An aromatic side chain, a phenylalanine on a β-strand, lay amid the site studied here on ribosomal-protein-alanine acetyltransferase from Mycolicibacterium. The binder was a nanobody, numbered sequentially along its chain rather than by an antibody scheme. All structures and outcomes below were computed, and none was measured at the bench.

Target sequence: MGWVDPPTEAEVAELLDATVDAVVTGDAALLVAEVDGQPAGFAYWRRYARPTHRPHADVEKVAVDPRWQGLGIGRLLMQGLIRAATESHVEVLTLDLRADNKRAARLYESLDFKRYGVLERFVAVGELRYDKLFYALDLRRLP

Starting nanobody: EVQLVESGGGLVQAGGSLRLSCVASGIIPDDDFLAWYRQPPGNERDWVATIVLDITFYADSVKGRFTVSRDNAKNTLYLQMNSLEPEDTATYYCWDSDDDIWGQGTLVTVSS

The predicted pose of the binder on its target:
């Protein structure tokens, strides 16, 4: 029986035999996903350095080992980041990505991140140009 | 694209030590996964150790004997291998998670 709807966090963890651990400070959270004791991905946020933006944090990296991509590890990491942000009293999480990364955009939207901006042709790779998308999750509005 | 070059391999007696180096051609972000893998003769490539944001992870078979580290000023990843055993004989590769980049490998031979 294949999955018709997106898998839940529990379904992903069971299928991959994956665990997620967190290291949280007052200014940052790092989550690491492991498969068979091997690190398979990580994600982290940091609070903004500017004093007037300190209640908020930016998701600076979400990385999944290419050998395990497409298997839901990114979702597990993001769910853990959001939980860590809530527990740390972060008010807004922000992130940005290259517009051609449609899988990541769909993941973030499924977690209630809302797109708030686009910088057209902002990311330069040699002669290529890509749009940059900006998303936010307002944790003050979650139940 | 960053290129990775391993060095420091060689022949060593059981119980000995070696330090492997992996030099990058450019700056590698602190938040990339940097790892060592090894491929024993006639076998598949196995994970050895990983470093990300100065947090380190080790395969059970090397814990307590191997140490992974990085020197950002030199764009270099290291693997300090102590108490070497004949089963550590392999070609050792370094790997960067961004774009799945591999080095060409350095051979370590541990004699009985």
């Amino acid at each position: 029986m294949g999955w018709v709807d997106p898998p839940t966090e529990a379904e992903v963890a069971e299928l991959l035999d994956a665990t997620v651990d967190a290291v949280v400070t007052g200014d940052a959270a790092l989550l690491v996903a492991e498969v068979d004791g091997q690190p398979a991905g990580f994600a982290y946020w940091r609070r903004y350095a500017r004093p007037t933006h300190r209640p908020h944090a930016d998701v600076e990296k979400v990385a999944v080992d290419p050998r395990w991509q497409g298997l839901g590890i990114g979702r597990l990491l993001m769910q853990g980041l959001i939980r860590a942000a809530t527990e740390s009293h972060v008010e807004v999480l922000t992130l940005d990505l290259r517009a051609d990364n449609k899988r990541a955009a769909r993941l973030y939207e499924s977690l209630d991140f809302k797109r708030y901006g686009v910088l057209e042709r902002f990311v330069a790779v040699g002669e290529l140009r890509y749009d940059k998308l900006f998303y936010a999750l307002d944790l003050r509005r979650l139940p | 694209e960053v290129q990775l070059v391993e060095s420091g391999g060689g022949l060593v007696q059981a119980g000995g030590s070696l330090r492997l180096s992996c030099v990058a051609s450019g700056i590698i972000p602190d938040d990339d996964f940097l790892a060592w893998y090894r491929q024993p003769p006639g076998n598949e490539r196995d994970w050895v150790a990983t470093i990300v944001l100065d947090i380190t992870f080790y395969a059970d078979s090397v814990k307590g004997r191997f140490t992974v580290s990085r020197d950002n000023a030199k764009n270099t990843l290291y693997l300090q291998m102590n108490s070497l055993e004949p089963e550590d004989t392999a070609t050792y590769y370094c790997w960067d998670s961004d774009d799945d980049i591999w080095g060409q490998g350095t051979l370590v031979t541990v004699s009985s």

At the outset, the nanobody's CDR1 met target Phe42, Tyr44 and Lys61, CDR2 met Val32 and Tyr44, and CDR3 lay against the loop bearing Asp65 and Pro66. Framework Trp47 rested on target Gln38 and Pro39. Each mutant was built from, and compared with, the incumbent, meaning the best design so far.

## Mutant 1: position 33

Isoleucine went in place of CDR1's Phe33, which packed against target Phe42. The swap was predicted to be tolerated, and the incumbent stayed. Ile33 kept that contact, while nanobody Trp102 reached target Pro66. A nonpolar side chain apparently sufficed here without a ring.

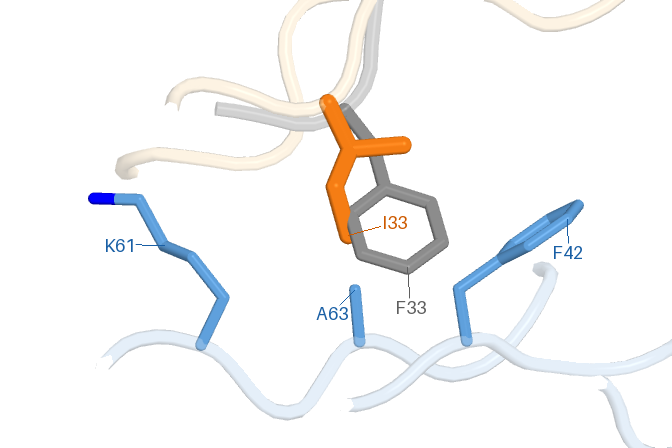
Isoleucine (orange) in place of Phe33 (gray, overlaid on the new pose), with target Phe42, Lys61 and Ala63 in blue. Throughout, dashed lines are the polar contacts of just the one model drawn; a bond that most other predictions lack is treated as absent in the text.

## Mutant 2: position 52

This mutant had phenylalanine in place of Val52, a CDR2 residue without a steady target contact. It was predicted to be advantageous and became the incumbent. The ring lay against target Leu30, Phe42 and Tyr44, probably covering a hydrophobic patch that valine was too short to fill. The pose also shifted, bringing nanobody Phe33 to target Ala63, Phe57 to target Phe42, and Asp99 into a salt bridge with target Arg98.

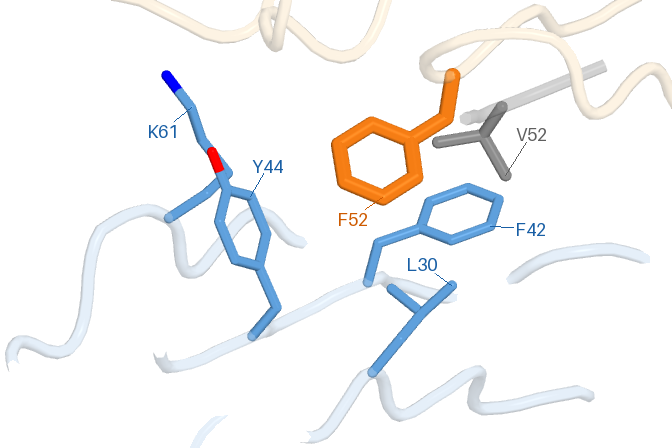
Phenylalanine in place of Val52, with target Leu30, Phe42, Tyr44 and Lys61.

## Mutant 3: position 57

CDR2's Phe57 now rested on target Pro39 and Phe42. Tyrosine in its place was predicted to be advantageous and was carried forward. The ring retained both contacts and the hydroxyl hydrogen-bonded to target Glu34, so the gain plausibly came from adding a polar partner without sacrificing packing.

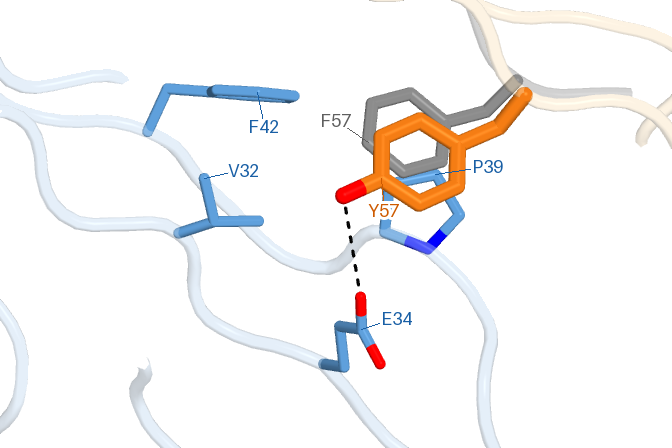
Tyrosine in place of Phe57, with target Val32, Glu34, Pro39 and Phe42.

## Mutant 4: positions 50 and 100

Isoleucine stood in place of CDR2's Thr50, which packed on target Pro39, and arginine in place of CDR3's Asp100, which grazed target Pro66 and Gln69. The pair was predicted to be severely damaging and was dropped. No reliable pose emerged, leaving no contacts to show which swap was responsible.

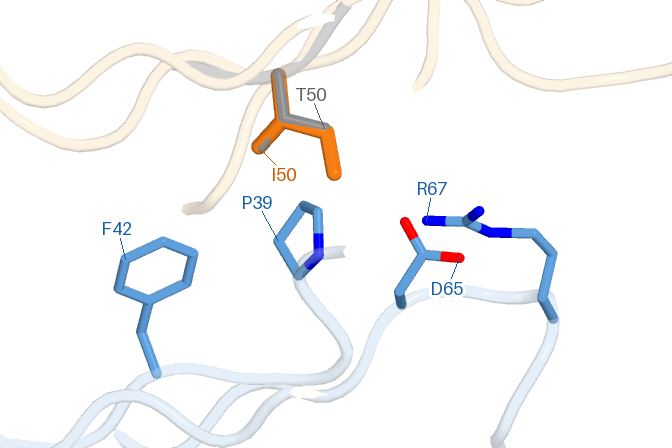
Isoleucine in place of Thr50, overlaid on the earlier pose, with target Pro39, Phe42, Asp65 and Arg67.

## Mutant 5: positions 33, 95 and 100

Glycine went in place of Phe33, which by now covered target Gly41, Phe42 and Ala63 through Asp65. CDR3 received glutamate in place of Trp95, which lay on target Pro66, and serine in place of the lightly engaged Asp100.

Predicted to be damaging, the combination was discarded. In a shifted pose, Gly33 only brushed target Phe42 and Ser100 only brushed Pro66. Glu95 paired with target Arg67 but sat near the like-charged Asp65, and the hydrogen bonds from nanobody Tyr37 and Tyr57 disappeared. New contacts, including a salt bridge from Asp98 to target Lys61, seemingly could not offset the removal of two large rings.

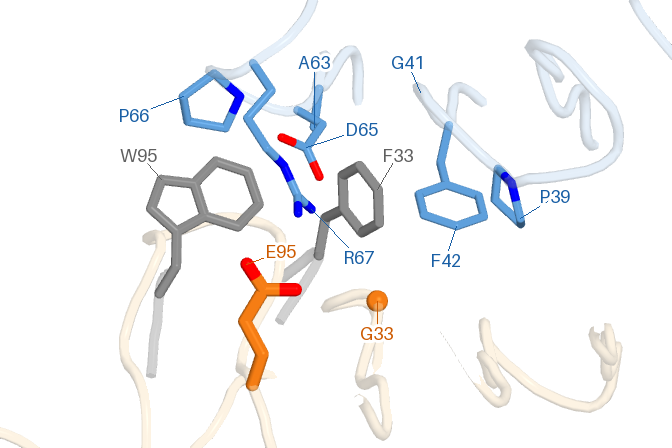
Glycine in place of Phe33 and glutamate in place of Trp95, with target Phe42, Ala63, Asp65, Pro66 and Arg67.

## Mutant 6: position 55

Phenylalanine in place of Ile55, a CDR2 residue touching target Phe42, was predicted to be damaging and was not kept. The ring lay on target Leu30 instead, and Tyr57 lost its bond to target Glu34. The bulkier side chain may have fitted poorly beside Phe42.

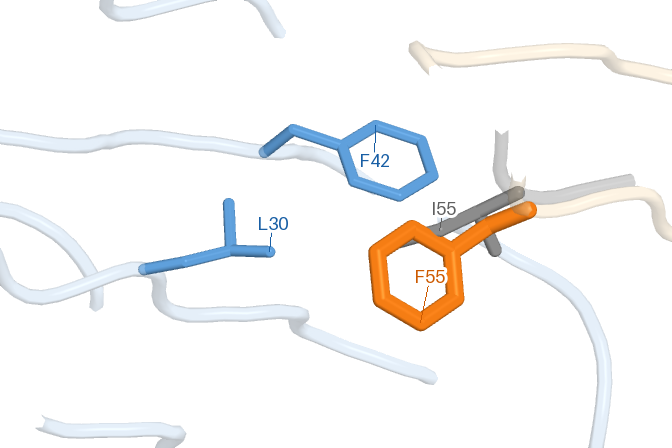
Phenylalanine in place of Ile55, with target Leu30 and Phe42.

## Mutant 7: positions 32, 33 and 50

Alanine went in place of CDR1's Asp32, a salt-bridge partner of target Lys61. With it came proline in place of Phe33, on the patch around target Phe42, and serine in place of Thr50, on target Pro39. The trio was predicted to be highly damaging, so the incumbent stood. The complex could not be modelled with confidence. Proline may have distorted CDR1, but its effect was not isolated.

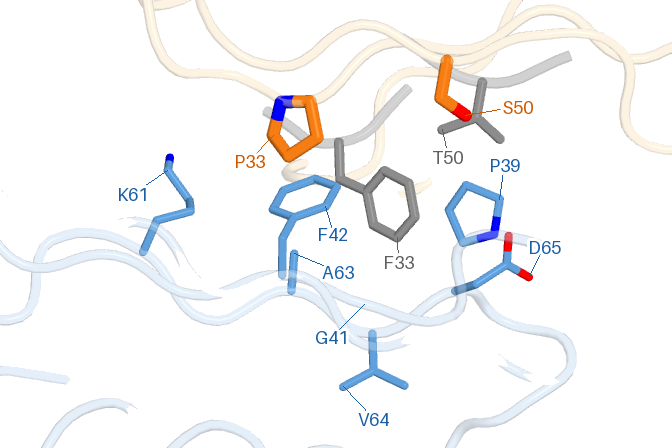
Proline in place of Phe33 and serine in place of Thr50, with target Pro39, Phe42, Ala63 and Asp65.

## Mutant 8: positions 31, 55 and 57

CDR1's Asp31 hydrogen-bonded to target Tyr44 and formed a salt bridge with Lys61, despite lying near Glu60. This mutant had tyrosine in its place, proline in place of Ile55 (on target Phe42), and glutamate in place of Tyr57 (on target Glu34, Pro39 and Phe42).

The set was predicted to be severely damaging and went no further. Tyr31 touched only target Phe42, Glu57 only Pro39, and Pro55 nothing consistently. Nanobody Phe33 also slid from target Ala63 and Val64 toward Pro39 and Ala40. Losing polar anchors and packing together was the likely cost.

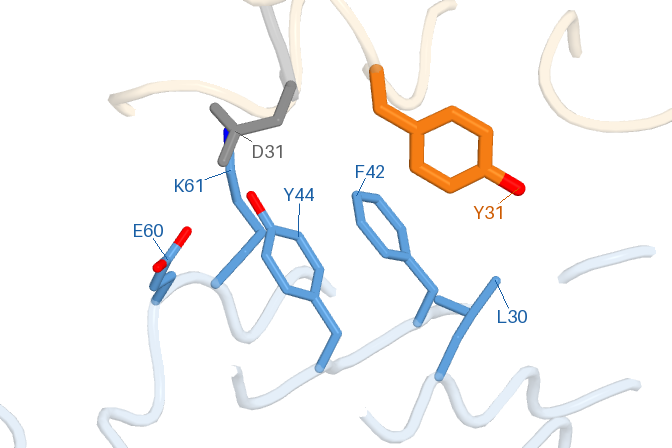
Tyrosine in place of Asp31, with target Phe42, Tyr44, Glu60 and Lys61.

## Mutant 9: positions 33 and 97

Histidine went in place of Phe33, on the patch around target Phe42, and glycine in place of CDR3's Ser97, which skimmed target Ala63. This pairing, predicted to be strongly damaging, was set aside. It yielded no trustworthy pose. A polar ring may have suited the largely nonpolar patch badly, or glycine may have loosened CDR3.

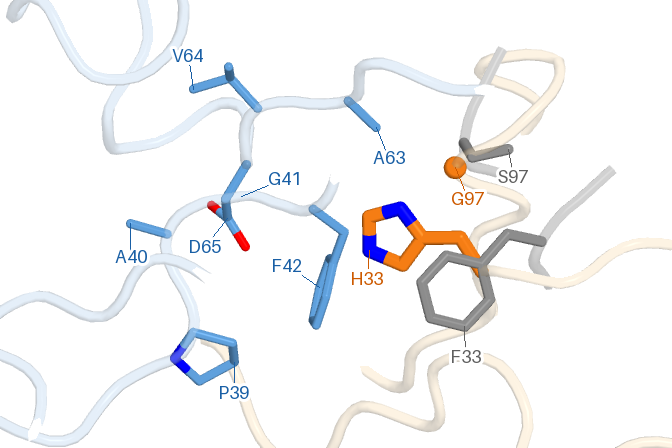
Histidine in place of Phe33 and glycine in place of Ser97, with target Phe42, Ala63, Val64 and Asp65.

## Mutant 10: positions 32, 33 and 55

Alanine went in place of Asp32, the partner of target Lys61, along with methionine in place of Phe33 and leucine in place of Ile55, both of which touched target Phe42. Together they were predicted to be advantageous, and all three entered the incumbent.

Met33 packed against target Phe42, Ala63 and Asp65, Leu55 grazed Leu30, Val32 and Phe42, and Ala32 made no steady contact. Nanobody Asp98 picked up a salt bridge to target Lys61, while the links from Tyr57 to target Glu34 and Asp99 to target Arg98 lapsed. Flexible methionine may have settled better, but the contacts did not clearly explain the gain or single out one swap.

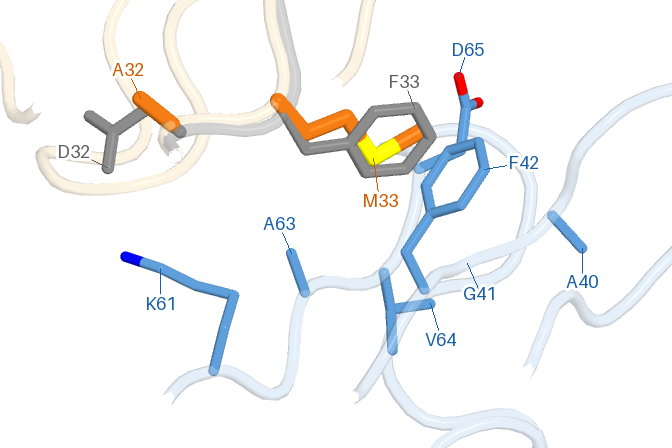
Methionine in place of Phe33 and alanine in place of Asp32, with target Phe42, Lys61, Ala63 and Asp65.

## Mutant 11: position 31

Glutamate in place of Asp31, which engaged target Tyr44 and Lys61, preserved the charge and added one methylene. The swap was predicted to be damaging, so aspartate stayed. Glu31 still bonded to Tyr44 but lost Lys61, suggesting that holding both required the shorter side chain.

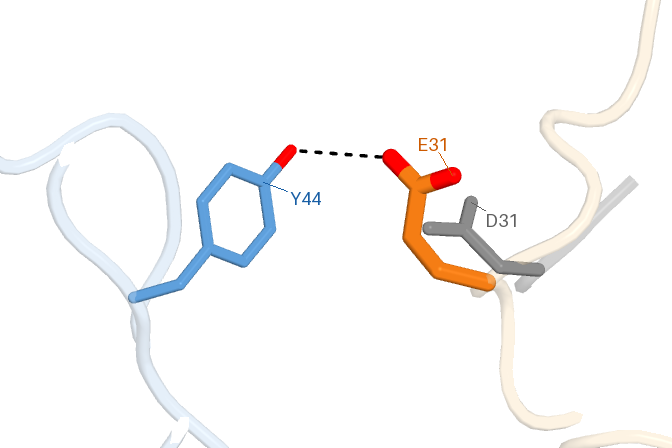
Glutamate in place of Asp31, with the old binder overlaid on the new pose and target Tyr44 drawn.

## Mutant 12: position 57

Tryptophan went in place of Tyr57, which lay on target Pro39 and Phe42. It was predicted to be damaging and was rejected. The indole kept Pro39 and hydrogen-bonded to target Glu34, yet gave up Phe42. That packing apparently mattered more than the regained bond.

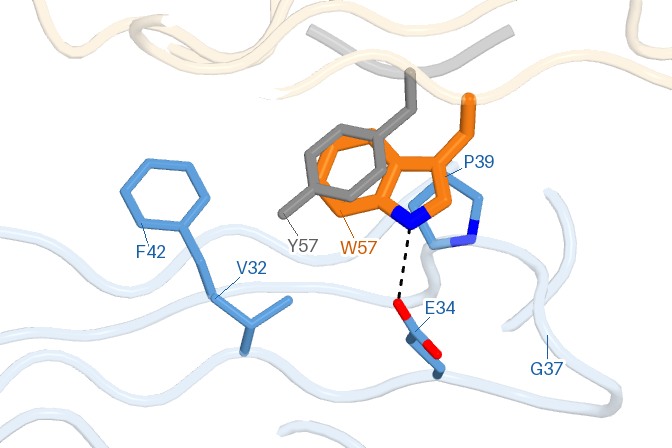
Tryptophan in place of Tyr57, with target Glu34, Pro39 and Phe42.

## Mutant 13: position 97

Ser97 made only glancing contact with target Ala63. Aspartate in its place was predicted to be tolerated, leaving the incumbent unchanged. Asp97 packed on Ala63 and formed a salt bridge with target Lys61. That lysine already had two acidic partners, so a third probably added little.

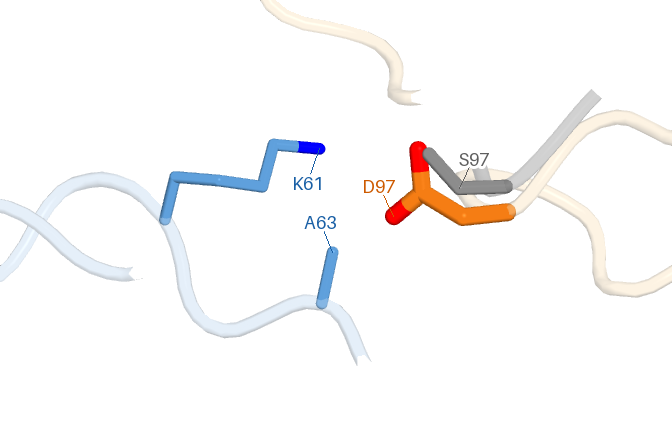
Aspartate in place of Ser97, with target Lys61 and Ala63.

## Mutant 14: position 98

Asparagine in place of CDR3's Asp98 removed a charge paired with target Lys61. The swap was predicted to be tolerated, without displacing the incumbent. Asn98 scarcely reached the lysine, implying that this salt bridge was dispensable while nanobody Asp31 remained.

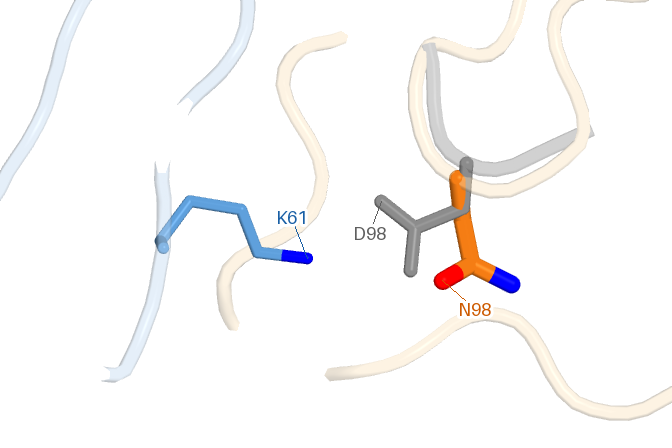
Asparagine in place of Asp98, with target Lys61.

## Mutant 15: positions 33, 52 and 98

Phenylalanine returned in place of Met33 (on target Phe42, Ala63 and Asp65), and valine in place of Phe52 (on target Leu30, Phe42, Tyr44 and Lys61). Glutamate went in place of Asp98, a partner of that lysine. The combination was predicted to be damaging and was abandoned. Phe33 added target Pro39 and Gly41, and Glu98 preserved the salt bridge, but Val52 reached only Phe42. Given mutant 2, the missing ring at 52 was the likeliest cause, though it was not isolated here.

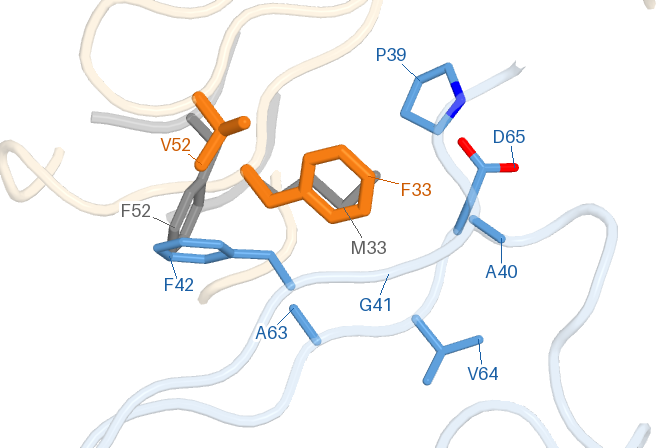
Phenylalanine in place of Met33 and valine in place of Phe52, with target Pro39, Phe42, Ala63 and Asp65.

## Mutant 16: positions 99 and 100

CDR3 received tyrosine in place of Asp99, which had no steady contact, and asparagine in place of Asp100, which brushed target Gln69. The double swap was predicted to be advantageous and became the incumbent. Asn100 hydrogen-bonded to Gln69, whereas Tyr99 found no lasting partner. Either that bond or the reduced negative charge could have helped.

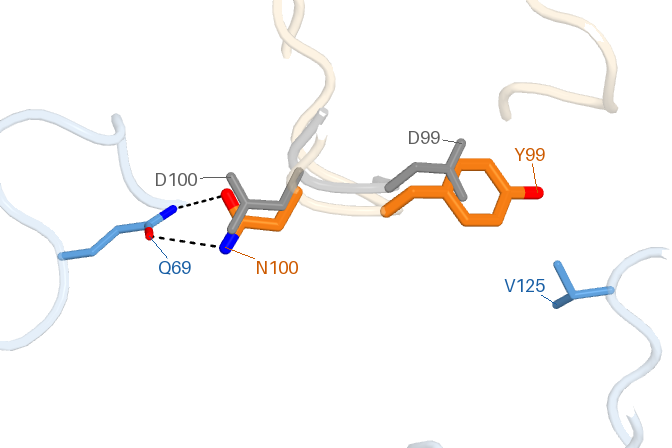
Tyrosine in place of Asp99 and asparagine in place of Asp100, with target Gln69 and Val125.

## The resulting design

Mutant 16 was the best overall, with a confidently modelled interface and a large predicted advantage over the start. It carried Ala32, Met33, Phe52, Leu55, Tyr57, Tyr99 and Asn100.

Final nanobody: EVQLVESGGGLVQAGGSLRLSCVASGIIPDDAMLAWYRQPPGNERDWVATIFLDLTYYADSVKGRFTVSRDNAKNTLYLQMNSLEPEDTATYYCWDSDYNIWGQGTLVTVSS

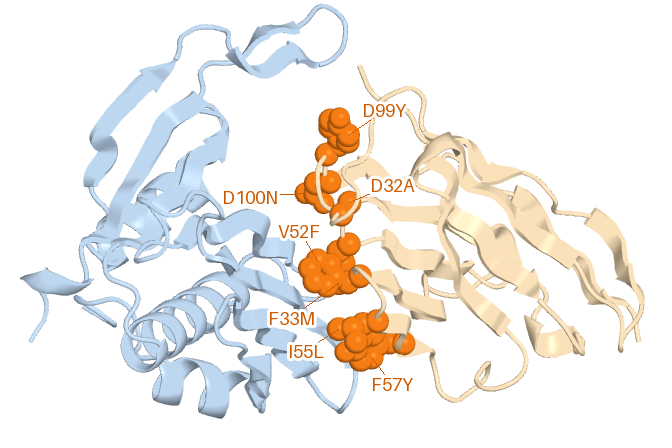
The final complex, with the target pale blue, the nanobody pale orange and side chains differing from the start as orange spheres.

## What the target wanted

The predictions favored nonpolar packing around target Phe42: phenylalanine at nanobody position 52, tyrosine at 57, and a sizeable hydrophobic residue at 33, ultimately methionine. They also favored the short acid Asp31, which held target Tyr44 and Lys61 together. Further acids near that lysine made little difference.

In the final model, nanobody Trp47 and Thr50 covered target Pro39, Trp95 and Trp102 covered Pro66, Tyr37 bonded to Asp65 and Arg67, and Asn100 bonded to Gln69. None of these was tested alone.

The predictions argued against phenylalanine at 55, tryptophan at 57 and glutamate at 31. Glycine, proline or histidine at 33 and swaps at Thr50 also looked risky, though they appeared only in combinations. New polar contacts did not make up for lost packing on Phe42.